# Antibody mutations at a polar site on a Lactobacillus DUF1659 protein

The site on this DUF1659 domain-containing protein from Lactobacillus combines aspartates, glutamines and exposed backbone with a few nonpolar side chains. An antibody must replace the hydrogen bonds these polar groups make with water while still finding surface to pack against. All structures and outcomes here are computed predictions, not measurements, and real binding may differ.

Target sequence: MSLDLLEQTIQYTFYNQQDDKDNIKSRVFKNVKKGASASGLAKVGDALASLQGADLTAATLIQKQAIPLIDTVN

Starting antibody Fv: VH: QVQLQESGPGLVKPSETLSLTCTVSGFIIDKYRFHWVRQAPGKGLEWLGVINRKGKPHYNTPFTSRLTISVDTSKNQFSLKLSSVTAADTAVYYCARSLGSSLDHWGQGTLVTVSS VL: EIVLTQSPDFQSVTPKEKVTITCRASQSVGLLLHWYQQKPDQSPKLLIKHVLIPASGIPSRFSGSGSGTDFTLTINSLEAEDAATYYCQQGLGRLSTFGQGTKLEIK

Backbone model:
């Protein structure tokens, strides 16, 4: 039984080591297309980190899935 | 296109100060960081330190007492000084650039020999 | 200090074989693990950044995997030009370290 994917979001965590103190920030992006590849999502996260002079330290795909319920009433 | 070029004396006497300059050509942005890495003949890479966009250096722990890294933004140069050198400091010295923690551009390297 | 230990130190390989090189960190470095190639008498060149993202111009036969403390560089179908020494590098905490290197030679 496969679960129905309803929506997915991506959370990236960026680690900025430019200043005296480490700065760890997360950003969440909604409406990630079904079937987006892990490598593609990582490349986007890396590009976003590079714009800030930071490193990408985590990428988390969060999925909302429906459990299909089967009507067994006769 | 960014290029890095190391320069400095190829021979340094023991107990003296090794001094090198890395000249950066091309466009420089404030988020670049500049690294020194060395490689003794036949050996692996050894990271020495980095300097950030504001001229704040960070040094590999064994070198904190002997190593100084500085930047001159008006000349697009950053420098390395390593004091009290011994034969163990004989190596090819590379400068490199990062925009995060990966070293995506490297100079050609310059050999420094420590010998009487 | 974060120590990176590579395996093997040396490998003699036949062209077109699949080659794997491992890098183990003494503590978690997350995705801050990068791979470099150094051919004889040349500067190192960035190969893979953040574990799995190829640098610009890197052939598709090079790939990376892993997370946390255990990382792998894979060369699918080795070419003669891939004879080189390979290094992993971590960049956590403004300080950096390199692995000791893995030398690949062609049989």
């Amino acid at each position: 039984m496969s679960l129905d994917l309803l929506e997915q979001t991506i959370q990236y965590t960026f680690y900025n080591q430019q200043d005296d103190k480490d700065n760890i920030k997360s950003r969440v992006f909604k409406n990630v297309k079904k079937g987006a590849s892990a490598s593609g999502l990582a490349k986007v996260g890396d590009a976003l980190a590079s714009l800030q002079g930071a490193d990408l330290t985590a990428a988390t795909l969060i999925q909302k899935q429906a459990i299909p319920l089967i009507d067994t009433v006769n | 296109q960014v290029q890095l070029q190391e320069s400095g004396p190829g021979l340094v006497k023991p107990s003296e100060t090794l001094s090198l300059t890395c000249t950066v050509s091309g466009f420089i942005i404030d988020k670049y960081r500049f690294h020194w890495v060395r490689q003794a003949p036949g050996k692996g890479l050894e990271w020495l330190g980095v300097i950030n966009r504001k001229g704040k250096p960070h040094y590999n722990t064994p070198f904190t007492s002997r190593l100084t890294i500085s930047v001159d933004t008006s000349k697009n140069q950053f420098s390395l000084k390593l004091s009290s050198v011994t034969a163990a400091d004989t190596a090819v010295y590379y400068c490199a650039r990062s925009l995060g923690s990966s070293l995506d551009h490297w100079g050609q390297g310059t050999l420094v020999t420590v010998s009487s | 200090e974060i120590v990176l230990t590579q395996s093997p130190d040396f490998q003699s390989v036949t062209p077109k074989e699949k080659v794997t090189i491992t890098c183990r960190a003494s503590q978690s470095v997350g995705l801050l693990l990068h791979w470099y190639q150094q051919k004889p008498d040349q500067s190192p060149k960035l190969l893979i950044k953040h574990v799995l993202i190829p640098a610009s111009g890197i052939p598709s036969r090079f790939s990376g995997s892993g997370s946390g403390t255990d990382f792998t560089l894979t060369i699918n179908s080795l070419e003669a030009e891939d004879a080189a020494t390979y290094y992993c590098q971590q960049g956590l905490g403004r300080l950096s370290t390199f692995g000791q290197g893995t030398k690949l030679e062609i049989k």

Numbering is sequential along each chain. Antibody residues are marked heavy or light, and all others belong to the target. Each step mutates the best design so far and is compared with it.

## CDR-H3 and the neighbouring loops

Step 1 changes heavy leucine 99 to valine, light leucine 32 to lysine and light arginine 94 to alanine. Heavy Leu99 rests on Gly53, light Leu32 on Tyr15 and Asp55, and light Arg94 hydrogen-bonds along the target's Gln17–Asp22 loop. Predicted affinity falls, and no reliable binding pose emerges. Losing the arginine's network may contribute.

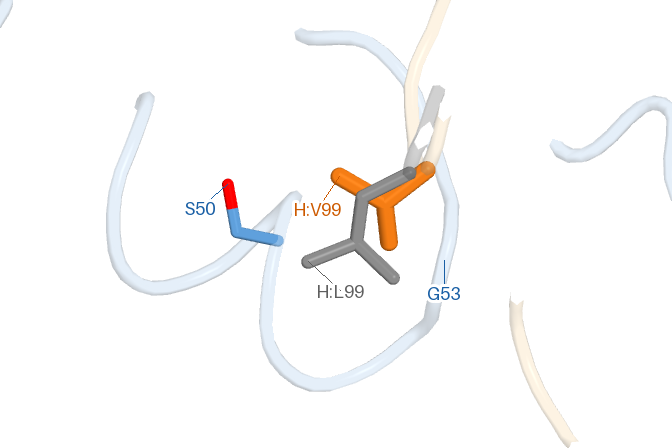
Heavy leucine 99 to valine, overlaid on the earlier pose near Ser50 and Gly53, with the old side chain gray, the new one orange and target residues blue. The close-ups each come from a single predicted structure, whose polar contacts are dashed; the description keeps to bonds found in a majority of the models.

Step 2 mutates heavy lysine 31 to leucine, beside Gln18, Gln52 and Gly53, along with light leucine 32 to asparagine and light arginine 94 to lysine. The variant underperforms in silico, and its placement is uncertain. Light Lys94 keeps the charge but may not reproduce arginine's spread of hydrogen bonds.

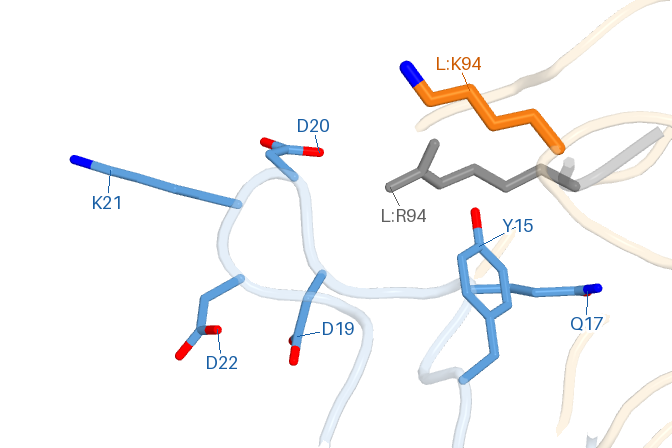
Light arginine 94 to lysine, with target Tyr15, Gln17 and Asp19 through Asp22.

Step 3 changes only heavy serine 101 to aspartate. The serine hydrogen-bonds to Asp55 through both backbone and side chain. The modelled interaction gets much weaker. No dependable pose results, but repulsion between adjacent carboxylates is a likely cause.

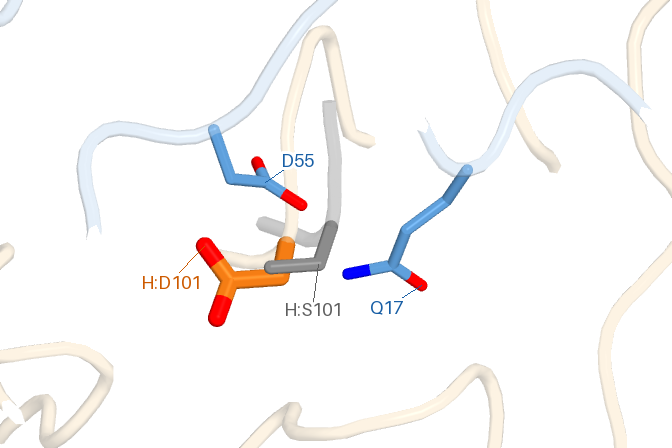
Heavy serine 101 to aspartate, near target Gln17 and Asp55.

Step 4 combines heavy serine 101 to aspartate with heavy lysine 54 to threonine and light leucine 92 to isoleucine. The lysine pairs with Asp19, while the leucine grazes Tyr15 and Gln17. Predicted affinity falls sharply, leaving the geometry unresolved. The added aspartate could account for this alone.

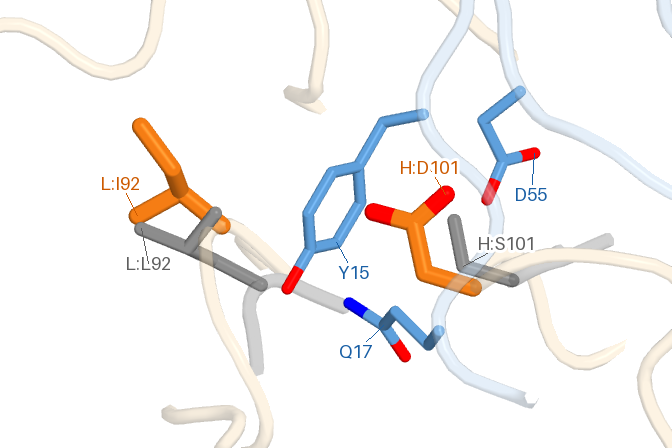
Heavy serine 101 to aspartate and light leucine 92 to isoleucine, with target Tyr15, Gln17 and Asp55.

Step 5 changes heavy leucine 99 to isoleucine, heavy glycine 100 to threonine and light arginine 94 to asparagine. The glycine lies loosely against Gly53 through Asp55. The set is predicted to diminish binding and yields no clear pose. Short, neutral asparagine probably cannot replace the arginine's salt bridge to Asp22.

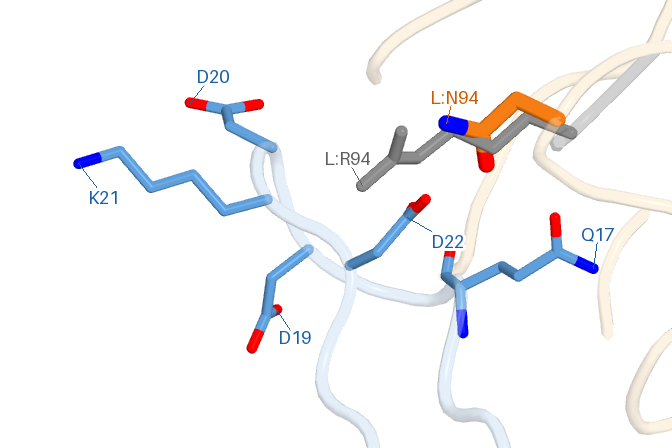
Light arginine 94 to asparagine, overlaid on the earlier pose beside target Gln17 and Asp19 through Asp22.

Step 6 mutates heavy asparagine 52 to glycine, light leucine 31 to glutamate and light leucine 32 to serine. The asparagine bonds to the Gln18 backbone, and the leucines cover Thr57, Tyr15 and Asp55. The modelled interaction gets weaker, with no trustworthy placement. Adding negative charge near an acidic surface may be partly responsible. The starting design remains the best so far.

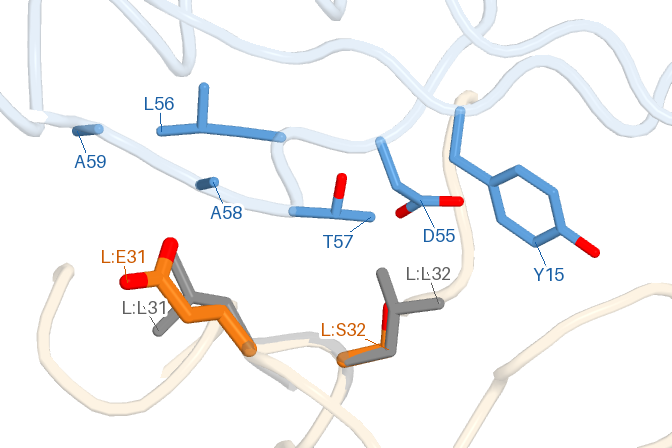
Light leucine 31 to glutamate and light leucine 32 to serine, overlaid on the earlier pose near target Tyr15 and Asp55 through Ala59.

## Around target Tyr15 and the glutamine loop

Step 7 changes light glycine 93 to phenylalanine, where the backbone bonds to Gln17. Predicted affinity rises, and the mutation is carried forward. That bond persists, heavy Leu99 gains a backbone hydrogen bond with Ala54, and light Ile53 loses contact with Ala42. The contacts offer no clear explanation, though replacing glycine may stiffen the loop.

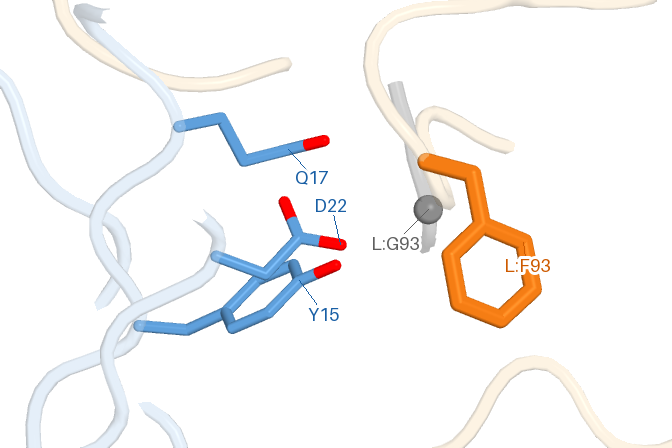
Light glycine 93 to phenylalanine, with target Tyr15, Gln17 and Asp22.

Step 8 mutates heavy lysine 56 to arginine, light leucine 32 to alanine and light valine 51 to isoleucine. The lysine forms a salt bridge with Asp20, the leucine touches Tyr15 and Asp55, and the valine has no steady partner. This variant outperforms the best design so far in silico, and all three mutations are kept.

Heavy Arg56 retains the salt bridge and also lies against Asp20. Light Ala32 only brushes the target, and light Ile51 still lacks a partner. Heavy Arg33 gains a hydrogen bond to Gln17 and heavy Lys31 one to the Leu51 backbone, while heavy Leu99 loses its Gly53 and Ala54 contacts. The smaller alanine may let the interface resettle, but no mutation can be credited individually.

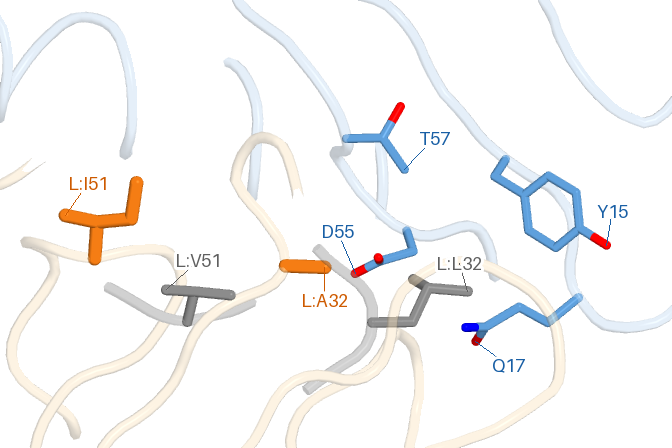
Light leucine 32 to alanine and light valine 51 to isoleucine, with target Tyr15, Gln17, Asp55 and Thr57.

Step 9 changes heavy lysine 31 to tyrosine, heavy arginine 56 to lysine and light phenylalanine 93 to glycine. Heavy Lys31 bonds to Gln18 and Leu51, heavy Arg56 pairs with Asp20, and light Phe93 by now rests against Tyr15. The combination is predicted to be very harmful and gives no reliable pose. It may sacrifice several side-chain contacts at once.

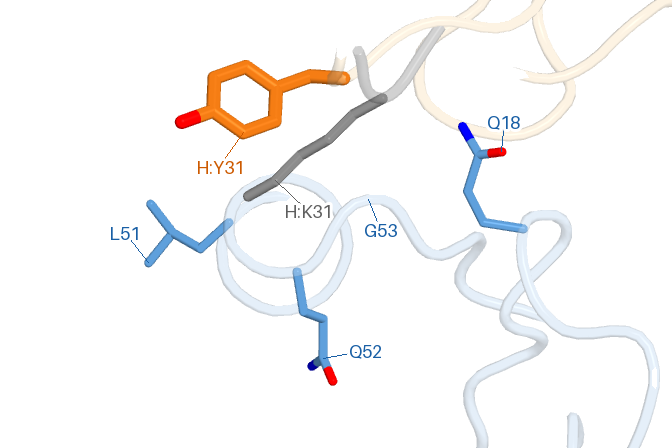
Heavy lysine 31 to tyrosine, near target Gln18, Leu51, Gln52 and Gly53.

Step 10 mutates heavy arginine 53 to tyrosine, at a position that skims Gln18. Predicted affinity is essentially unchanged, and the mutation is not kept. Light Gly91 loses its bond to Gln17, but the tyrosine is as peripheral as the arginine, which probably explains the tolerance.

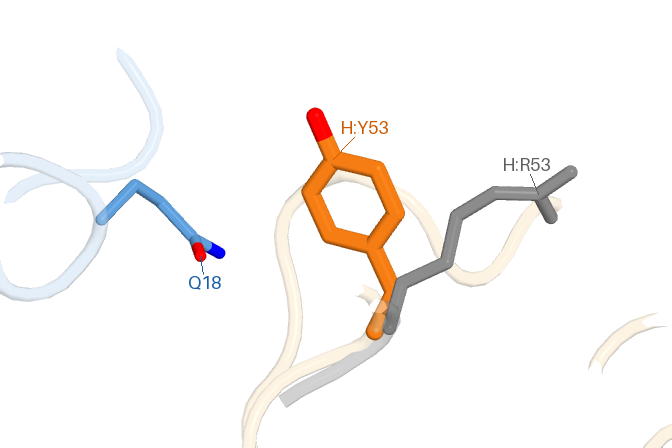
Heavy arginine 53 to tyrosine, beside target Gln18.

Step 11 again changes heavy lysine 31 to tyrosine and light phenylalanine 93 to glycine, now with light alanine 32 to leucine, near Asp55 and Leu56. The variant underperforms by a wide margin in silico. Light Leu32 regains its old packing, but heavy Tyr31 lacks the Leu51 bond, light Gly93 cannot cover Tyr15, and heavy Arg33 loses its bond to Gln17. The two mutations shared with step 9 are plausible causes, although their effects are not separated.

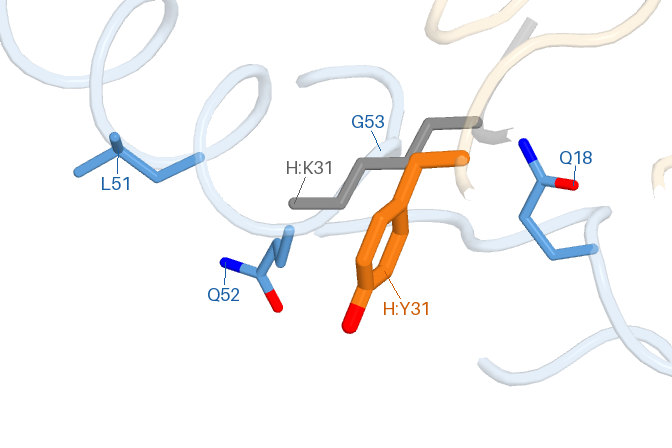
Heavy lysine 31 to tyrosine, with target Gln18 and Leu51 through Gly53.

## The target helix and flanking strands

Step 12 mutates heavy glycine 100 to tyrosine, light lysine 49 to tyrosine and light phenylalanine 93 to valine. The glycine sits near Gln17, Ala54 and Asp55, the lysine pairs with Asp46, and the phenylalanine contacts Tyr15. Predicted affinity falls steeply, and the pose is uncertain. Crowding at the glycine site and loss of the salt bridge are both possible reasons.

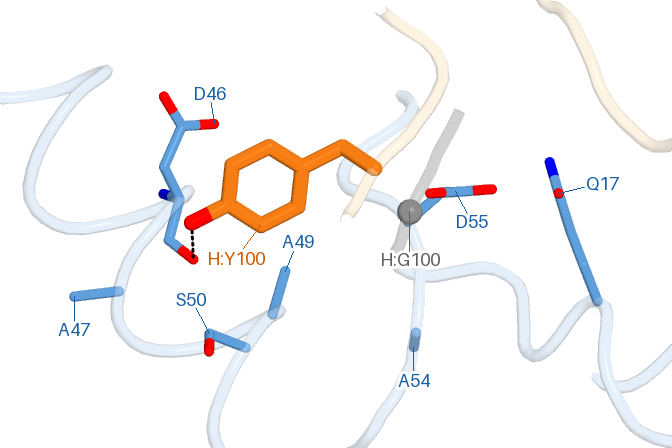
Heavy glycine 100 to tyrosine, among target residues including Gln17, Asp46, Ser50 and Asp55.

Step 13 changes heavy arginine 56 to lysine, heavy leucine 99 to glutamine and light leucine 31 to isoleucine. These residues touch Asp20, Ser50 and the Leu56–Ala59 strand, respectively. The modelled interaction gets weaker. Heavy Gln99 adds hydrogen bonds to Ser50 and Ala54, but packing against Asp20 and Ala59 disappears, as do the bonds from heavy Lys31 to Leu51 and light Gly91 to Gln17. The new bonds apparently do not repay these losses.

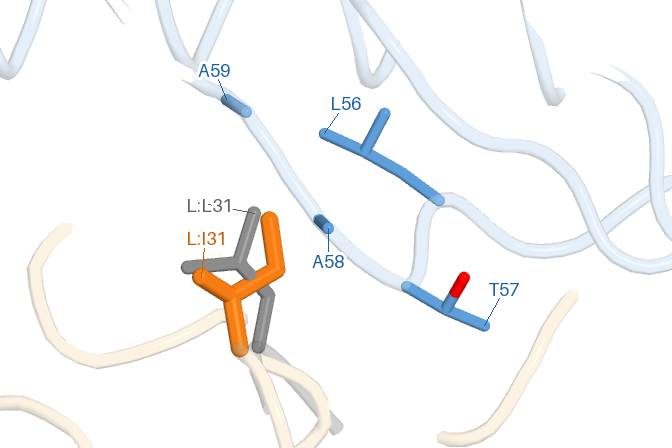
Light leucine 31 to isoleucine, along target Leu56 through Ala59.

Step 14 mutates heavy arginine 33 to serine, heavy asparagine 52 to serine and heavy serine 101 to threonine. The original residues hydrogen-bond to Gln17, Gln18 and Asp55, respectively. Together the mutations are predicted to diminish binding greatly, and no convincing pose remains. The serines may be too short to reach the glutamines, and threonine may crowd Asp55.

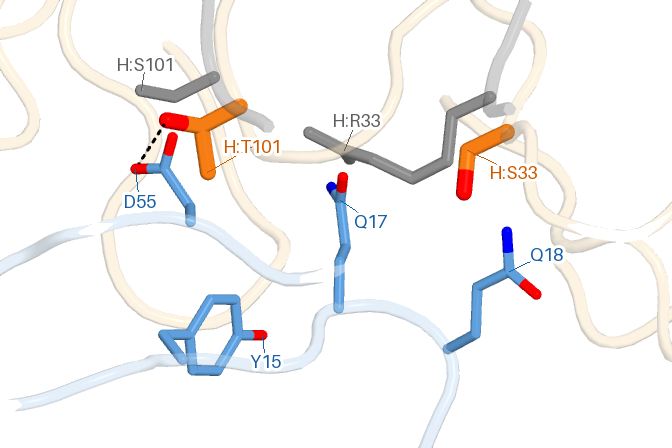
Heavy serine 101 to threonine and heavy arginine 33 to serine, with target Tyr15, Gln17, Gln18 and Asp55.

Step 15 changes only light phenylalanine 93 to arginine, replacing the ring that meets Tyr15. Predicted affinity falls sharply. The arginine makes only glancing contact with Tyr15, Gln17 and Asp22, and light-chain contacts with Ala38, Leu56 and Ala59 are lost. This suggests that nonpolar packing suits the position better than a flexible charge, despite the nearby aspartate.

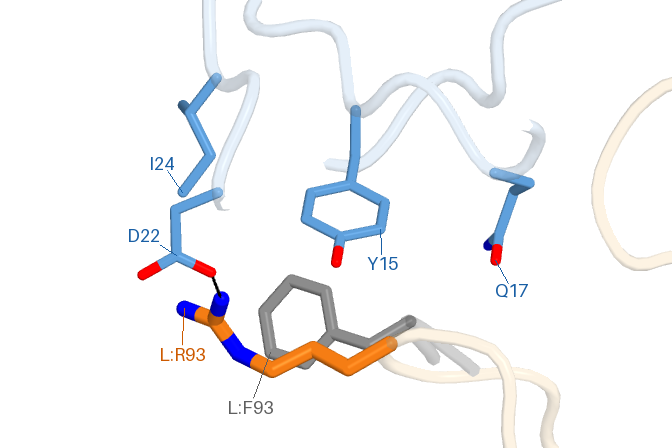
Light phenylalanine 93 to arginine, with target Tyr15, Gln17, Asp22 and Ile24.

## The whole interface

The best design overall comes from step 8 and carries heavy Arg56 with light Ala32, Ile51 and Phe93. It far outperforms the starting antibody in silico, although confidence in its modelled interface is only moderate.

Final sequence: VH: QVQLQESGPGLVKPSETLSLTCTVSGFIIDKYRFHWVRQAPGKGLEWLGVINRKGRPHYNTPFTSRLTISVDTSKNQFSLKLSSVTAADTAVYYCARSLGSSLDHWGQGTLVTVSS VL: EIVLTQSPDFQSVTPKEKVTITCRASQSVGLALHWYQQKPDQSPKLLIKHILIPASGIPSRFSGSGSGTDFTLTINSLEAEDAATYYCQQGLFRLSTFGQGTKLEIK

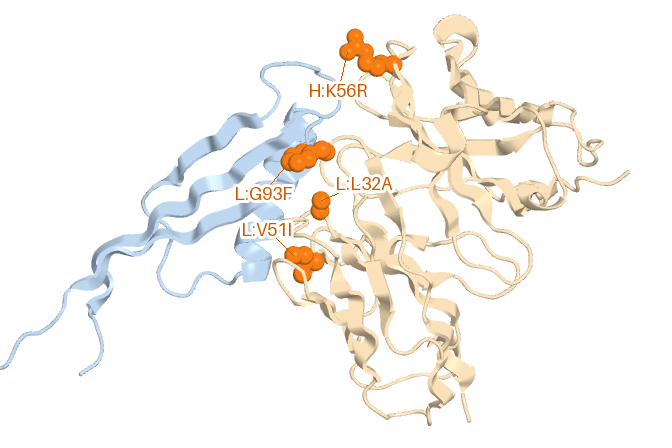
The final complex, with the target pale blue, the antibody pale orange and side chains that differ from the start as orange spheres.

The predictions favor hydrogen-bond donors and positive charges opposite the target's aspartates: small, neutral heavy Ser101 at Asp55, light Lys49 and His50 at Asp46, and heavy Arg56 and light Arg94 at Asp20. Heavy Lys31, Arg33 and Asn52 supply polar contacts to the glutamine loop. Nonpolar packing comes from light Leu31 along the Leu56–Ala59 strand and light Phe93 against Tyr15, with room for a small residue at light 32.

Single mutations argue most clearly against aspartate at heavy 101 and arginine at light 93. Combined mutations suggest, less firmly, avoiding bulk at heavy 100, tyrosine at heavy 31 and shorter side chains at heavy 33, heavy 52 and light 94.